# Side-chain replacements in a nanobody designed against a DUF3805 domain-containing protein

The target was a DUF3805 domain-containing protein from Gammaproteobacteria.

Target sequence: MQMLETDWWTIELPPEWEAEQDDEVVVIEDEDGVSCIEISSLVREDGVVSDADLAGFSLDLREEGHTSRPVSVGAWRGELFVHDDAEHHWREWFLRQGGHFVYIAYHCLLEHKHMDDAAVDEILATLEPRNAA

Starting nanobody, numbered sequentially along the chain: QVQLAESGGGLVQAGGSLRLSCAASGRTSSLLDMGWFRQAPGKERDFVAGIYRSGKTTYYADSVKGRFTITRDNYKNTLYLQMDSLKPEDTAVYYCKGRRGITGDGVPGDVWGQGTLVTVSS

Modelled complex:
Amino acid sequence: MQMLETDWWTIELPPEWEAEQDDEVVVIEDEDGVSCIEISSLVREDGVVSDADLAGFSLDLREEGHTSRPVSVGAWRGELFVHDDAEHHWREWFLRQGGHFVYIAYHCLLEHKHMDDAAVDEILATLEPRNAA
Amino acid sequence: QVQLAESGGGLVQAGGSLRLSCAASGRTSSLLDMGWFRQAPGKERDFVAGIYRSGKTTYYADSVKGRFTITRDNYKNTLYLQMDSLKPEDTAVYYCKGRRGITGDGVPGDVWGQGTLVTVSS
């Protein structure tokens, strides 16, 4: 396991998963390049991220007819959407902790559906918020 | 915001080749997967090809496999579609699409270019 750190959170990755960090997005792909985890985040400076905020962030998914279930991922809580399109299987998390919001999208080609679910769940279970400056 | 602009369309003979480009500008670091779609007159917009952020994984509609190649250059913020062995049924407006993550007050979603016309004649 190797640790990836951002200003706002940390995550632990098994050796077969590789990350690329950019200014605004972290992209994590398995070494075969068939499964992908994408993490985006923001921080509200003067309050908390609310359930209403999560509903706003997920509006497009709900308008497309997708439904969510409540979830907790480590210290984070929020909503998970699971759905397929023509090419990919998707698991999309809209999570909050204090003033922090993270959006996590997992996708893989449909032919690989469910093959990496346990690995993805174990990786995301290590996602921890930081006391960022 | 992110803007996408396609170029490289035109008239080409069947059997010929053409290369499309899609230049991304603005907050391009928020772009994730990218892809090409096309819309023939009177038809719905169809998927053509997609590519992950890293450039390692590509995927194609069955109708273009072996003829089209998608690539991206993240230093130039440009997506490409090399189209070989073109057929009249490839005639369409080709659109570039990028998927965005969340940045600042933004919402995740797709961004689309304006389209570039490809006409393949007999």
């Amino acid at each position: 396991m190797q640790m990836l750190e951002t200003d706002w959170w940390t995550i632990e990755l098994p050796p077969e998963w590789e990350a690329e960090q950019d200014d605004e997005v972290v992209v994590i792909e398995d070494e075969d390049g068939v499964s992908c985890i994408e993490i985006s985040s923001l921080v509200r400076e003067d309050g908390v991220v609310s359930d209403a905020d999560l509903a706003g962030f997920s509006l497009d998914l709900r308008e497309e007819g997708h439904t969510s279930r409540p979830v907790s991922v480590g210290a984070w809580r929020g909503e998970l959407f699971v759905h397929d399109d023509a090419e990919h299987h998707w698991r999309e998390w809209f999570l909050r902790q204090g003033g922090h919001f993270v959006y996590i999208a997992y996708h893989c080609l449909l032919e690989h559906k469910h093959m990496d679910d346990a690995a993805v769940d174990e990786i995301l279970a290590t996602l921890e918020p930081r006391n960022a400056a | 915001q992110v803007q996408l602009a396609e170029s490289g369309g035109g008239l080409v003979q069947a059997g010929g080749s053409l290369r499309l480009s899609c230049a991304a500008s603005g907050r391009t670091s928020s772009l994730l997967d990218m892809g090409w779609f096309r819309q023939a007159p009177g038809k719905e917009r169809d998927f053509v090809a997609g590519i992950y952020r890293s450039g390692k994984t590509t995927y194609y509609a069955d109708s273009v496999k072996g003829r089209f190649t998608i690539t991206r250059d993240n230093y130039k913020n440009t997506l490409y579609l090399q189209m070989d062995s073109l057929k009249p049924e490839d005639t369409a407006v080709y659109y570039c699409k990028g998927r965005r993550g969340i940045t600042g007050d933004g919402v995740p979603g797709d961004v689309w270019g304006q389209g570039t016309l490809v006409t393949v004649s007999s």

All structures and binding outcomes described here were computed, and none was measured.

(1) S54H, in CDR2 of the binder, was predicted to be deleterious. The serine had hydrogen-bonded to target E29, whereas the histidine lay against target E20, and binder Y52 also lost its contact with E29. A small hydroxyl group probably suited this carboxylate better than a bulky ring did. The starting sequence remained the working design.

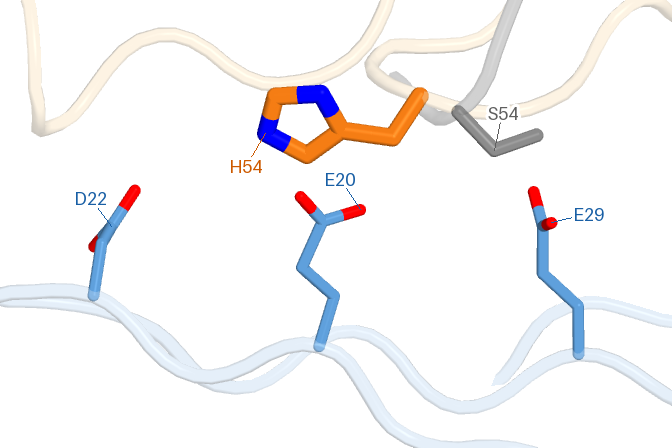
S54H beside target E20, D22 and E29, with the old side chain in gray, the new one in orange and target residues in blue. Each close-up shows one of several predicted models, with close polar atoms joined by dashes; only those that persist from model to model count as bonds in the text.

(2) The mutant combining L32Y in CDR1, T57N in CDR2 and G101L in CDR3 was predicted to be strongly deleterious. In the working design, L32 rested on target V25 and E38, T57 hydrogen-bonded to the backbone of target G33, and G101 grazed target S40. All three replacements added bulk, so crowding was plausible, but the mutant could not be placed reliably on the target and was dropped.

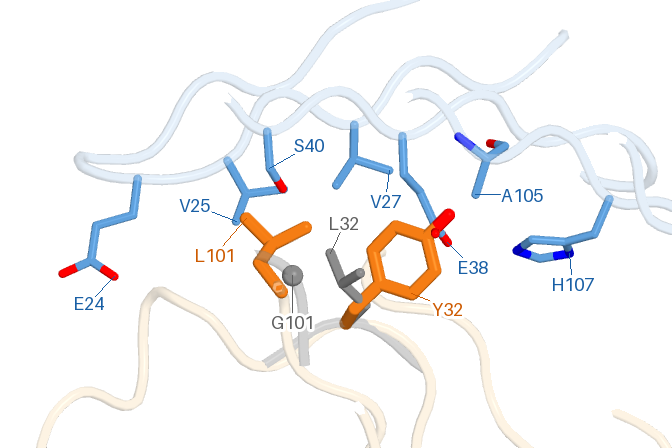
L32Y and G101L, overlaid on the earlier design's pose, near target V25, E38 and S40.

(3) R99Y, in CDR3, was predicted to be strongly deleterious and was not kept. The arginine had formed a salt bridge with target E38 while lying against target W90. Tyrosine could in principle contact a tryptophan but offered no positive charge to the glutamate. Loss of that pairing was the likely cause, although no trustworthy model of the mutant complex emerged.

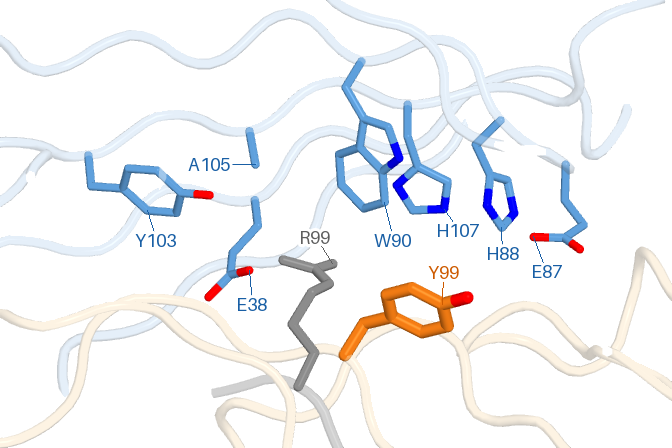
R99Y among target E38, W90, Y103 and H107.

(4) For S30V, in CDR1, the predicted effect was neutral. The serine had only brushed target E24 and V25. Valine made fuller contact with E24, as did the neighboring binder S29, but extra nonpolar surface against an acidic loop residue apparently offered little. The working design kept its serine.

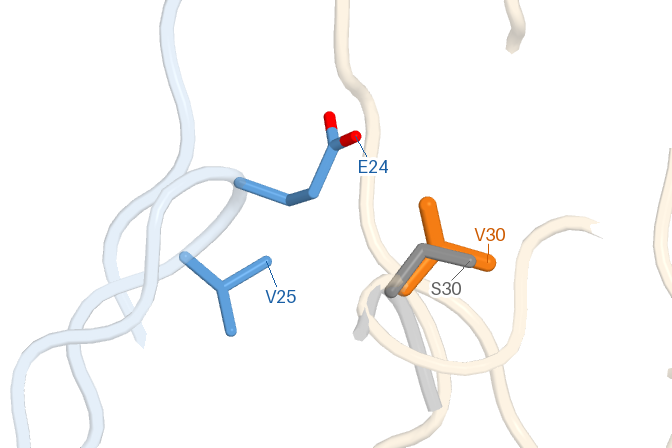
S30V next to target E24 and V25.

(5) The CDR2 replacement T57S was predicted to be deleterious. Serine preserved both the packing against target G33 and the hydrogen bond to its backbone, and binder S29 gained a hydrogen bond to target E24. The contacts therefore did not explain the cost of removing the methyl group. Threonine was retained.

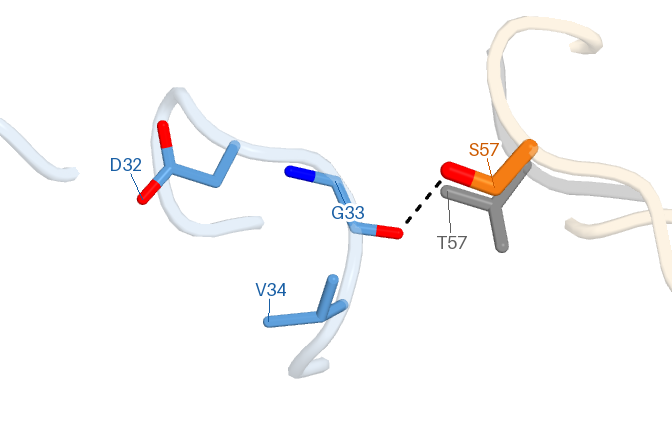
T57S beside target D32, G33 and V34.

(6) Together, S30L in CDR1, R53I in CDR2 and G101T in CDR3 were predicted to be strongly deleterious, and the mutant was discarded. Its binding mode was unresolved. Binder S30 and G101 had been marginal to the interface, whereas R53 had formed a salt bridge with target D22 and leaned on target V27. Removing that charge was a reasonable suspect, though it was not tested alone.

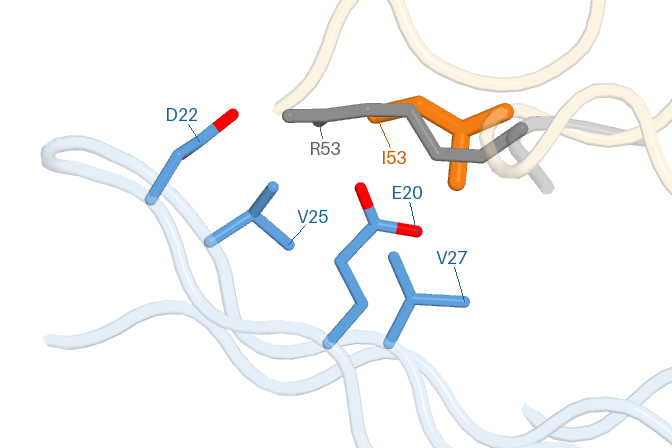
R53I with target E20, D22, V25 and V27.

(7) V107P, in CDR3, was predicted to be beneficial. Valine had scarcely reached target F57, a helix residue, whereas proline packed against it. Proline rings pair well with aromatic side chains, and the restricted backbone may also have steadied the loop. Elsewhere, binder R27 and S29 gained contacts with target E24, and binder R53 added a salt bridge to target E20. This mutant became the working design.

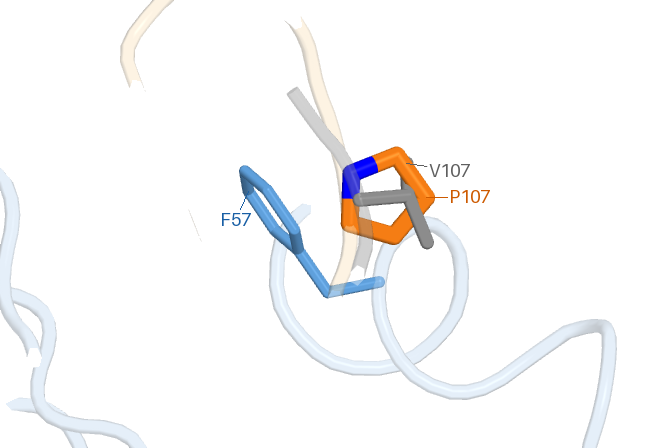
V107P next to target F57.

(8) A mutant carrying D33G in CDR1, R53L in CDR2 and P107G in CDR3 was predicted to be strongly deleterious. Glycine at binder position 33 gave up the hydrogen bond to target H107. Leucine still touched target E20 and V27 but could not reproduce the salt bridges to E20 and D22, and glycine at position 107 hardly reached target F57. Any of these losses could have contributed, and none of the replacements was kept.

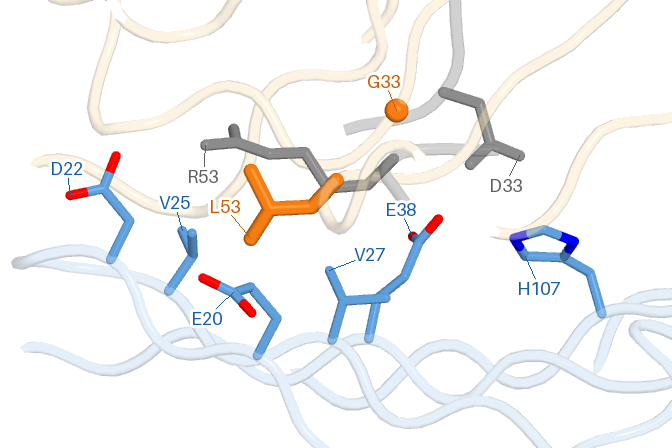
R53L and D33G with target E20, D22, V27, E38 and H107.

(9) The prediction for Y59I, in CDR2, was deleterious. Tyrosine had spanned target E87, H88 and L109, while the shorter isoleucine reached only the latter two. The hydrogen bonds from binder D33 to target H107 and from binder Y52 to target H88 also disappeared, as did the salt bridge from binder R53 to target E20, suggesting a wider shift in fit. Tyrosine stayed.

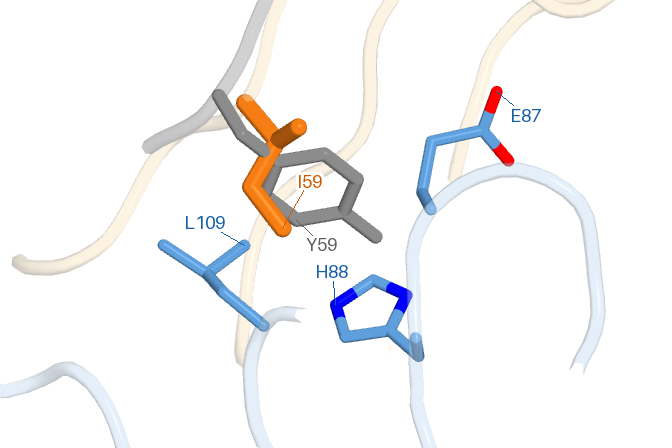
Y59I beside target E87, H88 and L109.

(10) D33Y in CDR1, Y52R in CDR2 and P108L in CDR3 were jointly predicted to be strongly deleterious. Beforehand, D33 had hydrogen-bonded to target H107, Y52 had sat among target E29, C36, H88 and H107, and P108 had rested on target F94 and Y103. With three sites altered and no dependable structure, the penalty could not be assigned to any one replacement. The working design was unchanged.

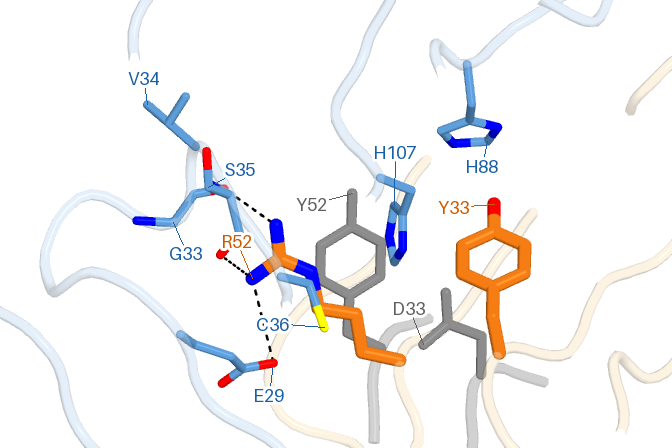
Y52R and D33Y near target E29, G33, C36, H88 and H107.

(11) Three CDR2 replacements, Y52D, S54G and T57V, were predicted to be strongly deleterious in combination and were set aside. Binder Y52 had packed against target E29, S54 had hydrogen-bonded to it, and T57 had lain just within its reach. The new contacts were uncertain, but placing an aspartate near this glutamate while removing the serine hydroxyl may have exchanged attraction for repulsion.

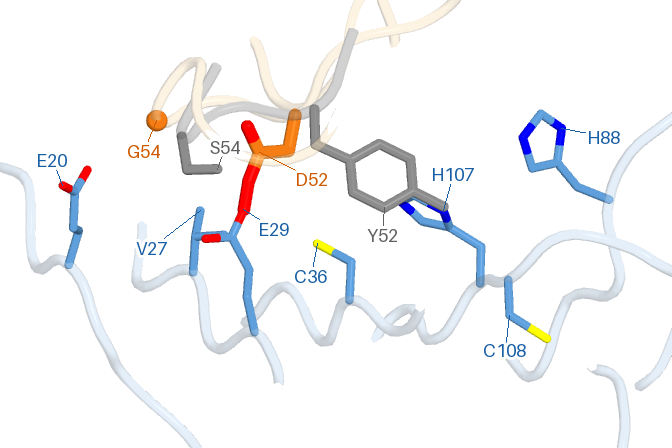
Y52D and S54G near target E29, C36, H88 and H107.

(12) S29T in CDR1, with G101Y and I102F in CDR3, was predicted to be deleterious. Threonine lost the serine's hydrogen bond to target E24, while tyrosine gained contact with target V25. Phenylalanine kept the backbone hydrogen bond to target S40 and the contacts with target F57, F101 and Y103, but lacked the isoleucine's packing along target S40, S41 and L42. A flat ring may have fitted that strand less well, although its effect was not isolated. The mutant was not carried forward.

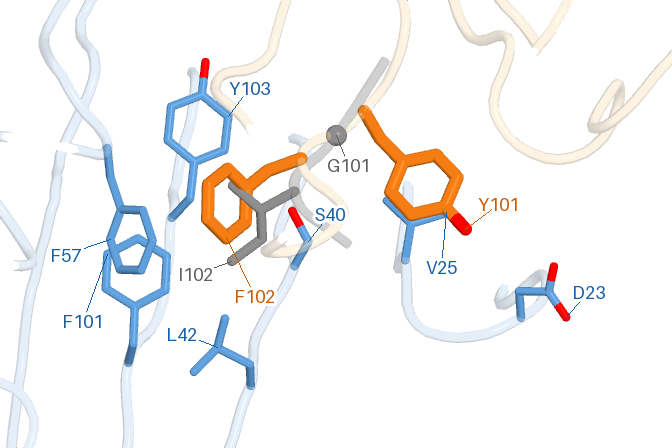
I102F and G101Y among target V25, S40, L42, F57, F101 and Y103.

(13) The CDR3 mutant with R99Y, I102L and P108L was predicted to be strongly deleterious, and it was rejected. No credible bound arrangement was found. The original residues had supplied the salt bridge to target E38 and much of the contact with the target's aromatic side chains. Because R99Y alone had carried a large penalty, this result said little about either leucine.

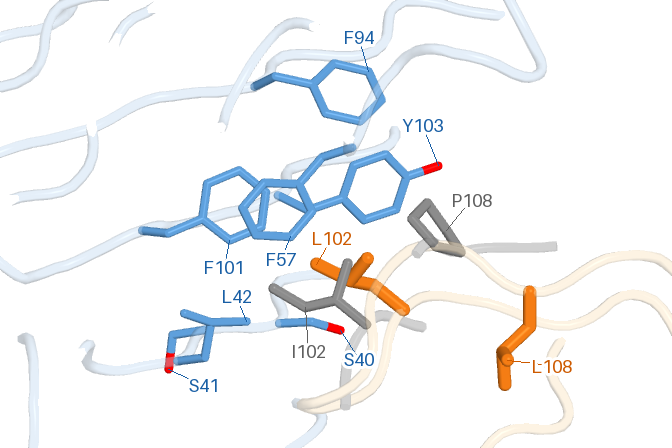
I102L and P108L with target S40, L42, F57, F94, F101 and Y103.

(14) When D33N in CDR1 was combined with S54H and Y59Q in CDR2, the predicted effect was strongly deleterious. The replaced residues had hydrogen-bonded to target H107 and E29 and covered target E87, H88 and L109, but their successors could not be located with confidence. S54H had already been unfavorable alone and probably contributed, while the shares of the other two remained unknown. None was adopted.

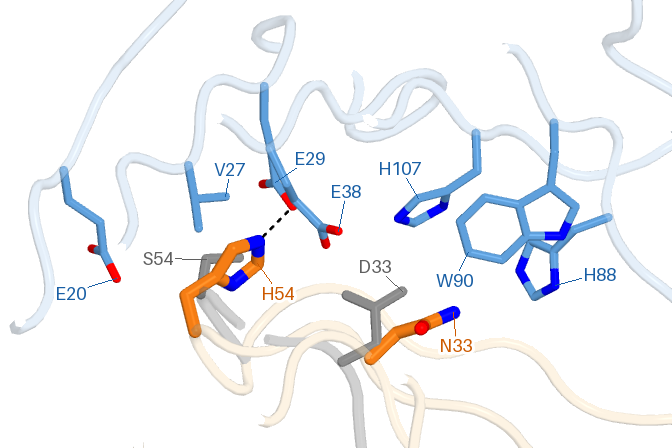
S54H and D33N near target E20, E29, E38 and H107.

(15) P108F, in CDR3, was predicted to be strongly deleterious. Phenylalanine contacted target F94 and Y103 just as proline had, but binder I102 lost its packing against target S41 and L42, and binder S29 lost its hydrogen bond to target E24. The larger ring, or the release of proline's backbone constraint, may have displaced the loop. The working design kept P108.

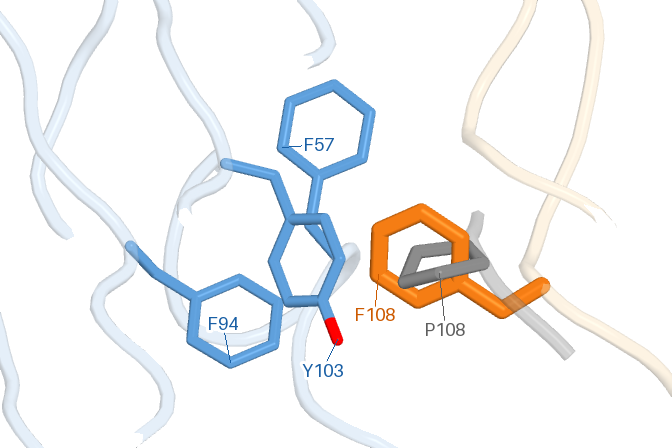
P108F beside target F57, F94 and Y103.

(16) In CDR2, Y59F was predicted to be deleterious and was not retained. Without the hydroxyl, the ring still met target H88 and L109 but no longer target E87, and the hydrogen bond from binder D33 to target H107 was lost. Both losses had also accompanied Y59I, suggesting that the full length and polar tip of tyrosine helped to seat this region.

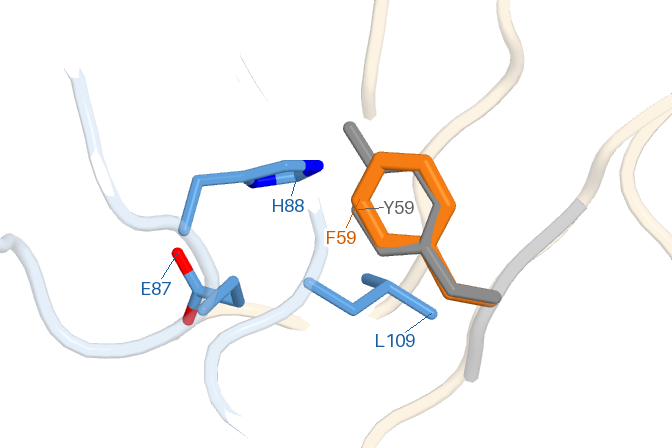
Y59F with target E87, H88 and L109.

(17) The combination of Y59T in CDR2 with I102N and G104W in CDR3 was predicted to be strongly deleterious. It shortened the residue covering target H88 and L109, put an amide where isoleucine had met target L42, F57, F101 and Y103, and added a large ring where glycine had skimmed L42. Poorer hydrophobic packing was a plausible cause, but the modelled complex was too uncertain to confirm it. The working design stood.

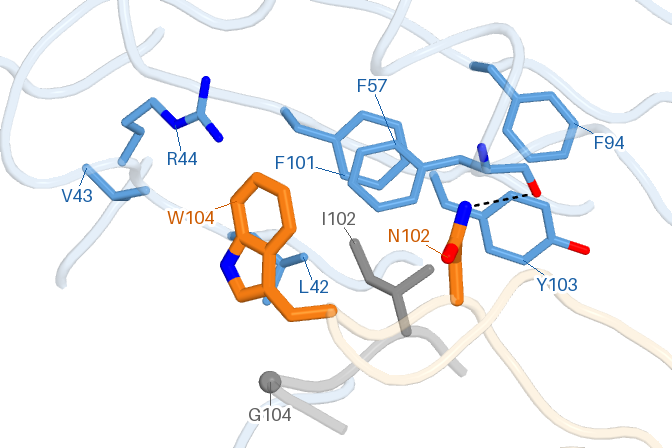
I102N and G104W among target L42, F57, F94, F101 and Y103.

(18) Together, L32F in CDR1, Y52R in CDR2 and G104E in CDR3 were predicted to be beneficial, and all three entered the working design. Phenylalanine kept the leucine's contacts with target V25 and E38 and extended across the strands to V27, I39 and Y103. Arginine gave up the tyrosine's contacts with target H88 and H107 but stayed against target C36, formed a salt bridge with target E29 and hydrogen-bonded to the backbone of target G33. Glutamate, like glycine before it, only grazed target L42. The gains apparently outweighed lost interactions between binder R53 and target E20, the binder S54 backbone and target E29, and binder Y59 and target E87. No replacement could be credited alone, but Y52R, also present in mutant 10, was at least tolerated in this setting.

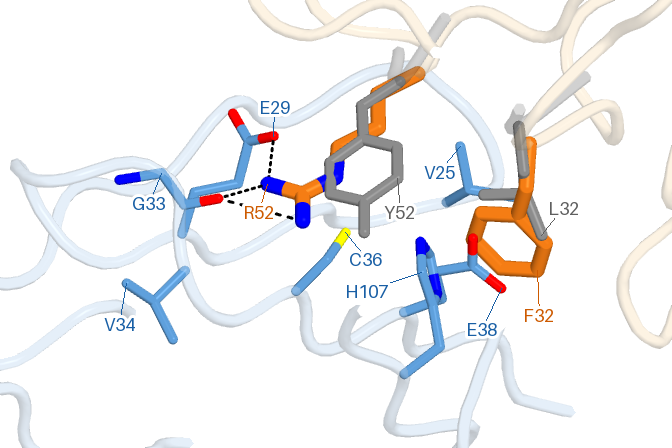
Y52R and L32F with target V25, E29, G33, C36 and E38.

Mutant 18 was the best design overall. It carried L32F, Y52R, G104E and V107P, a set predicted to be strongly beneficial relative to the starting nanobody, and its interface was modelled with confidence.

Final sequence: QVQLAESGGGLVQAGGSLRLSCAASGRTSSLFDMGWFRQAPGKERDFVAGIRRSGKTTYYADSVKGRFTITRDNYKNTLYLQMDSLKPEDTAVYYCKGRRGITEDGPPGDVWGQGTLVTVSS

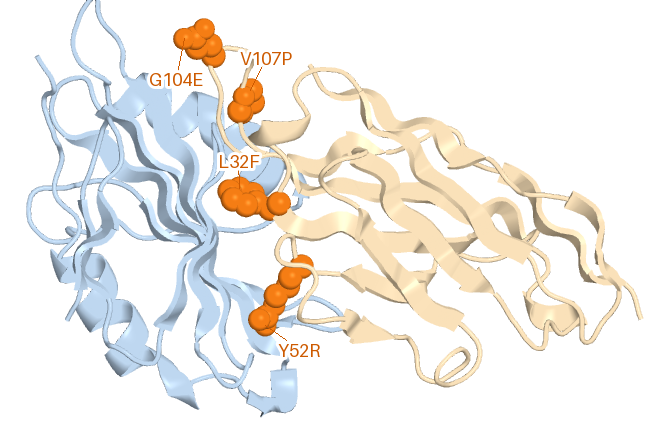
The whole final complex, with the target in pale blue, the binder in pale orange and side chains differing from the start as orange spheres.

The predictions favored a binder that met the target's acidic residues with positive charges. Binder R27, R52, R53, K56 and R99 paired with target E24, E29, D22, E18 and E38, respectively, although only R99 was probed by a single replacement. Nearby, the preferred binder residues were a small hydrogen-bonding serine at position 54, threonine at 57 and tyrosine at 59. Binder D33 kept its hydrogen bond to target H107 despite lying near the like-charged target E38.

On the target's nonpolar surface, the predictions favored close fit over size alone. The best design had an aromatic ring at binder position 32 over target V25 and V27, a branched aliphatic residue at 102 among target L42, F57, F101 and Y103, and prolines at 107 and 108 against target F57, F94 and Y103. Single replacements argued against tyrosine at binder position 99, phenylalanine at 108, histidine at 54, and trimming the side chains at 57 or 59. Combined replacements argued more tentatively against removing the charge at 53, adding an acid at 52, or making 102 polar or aromatic.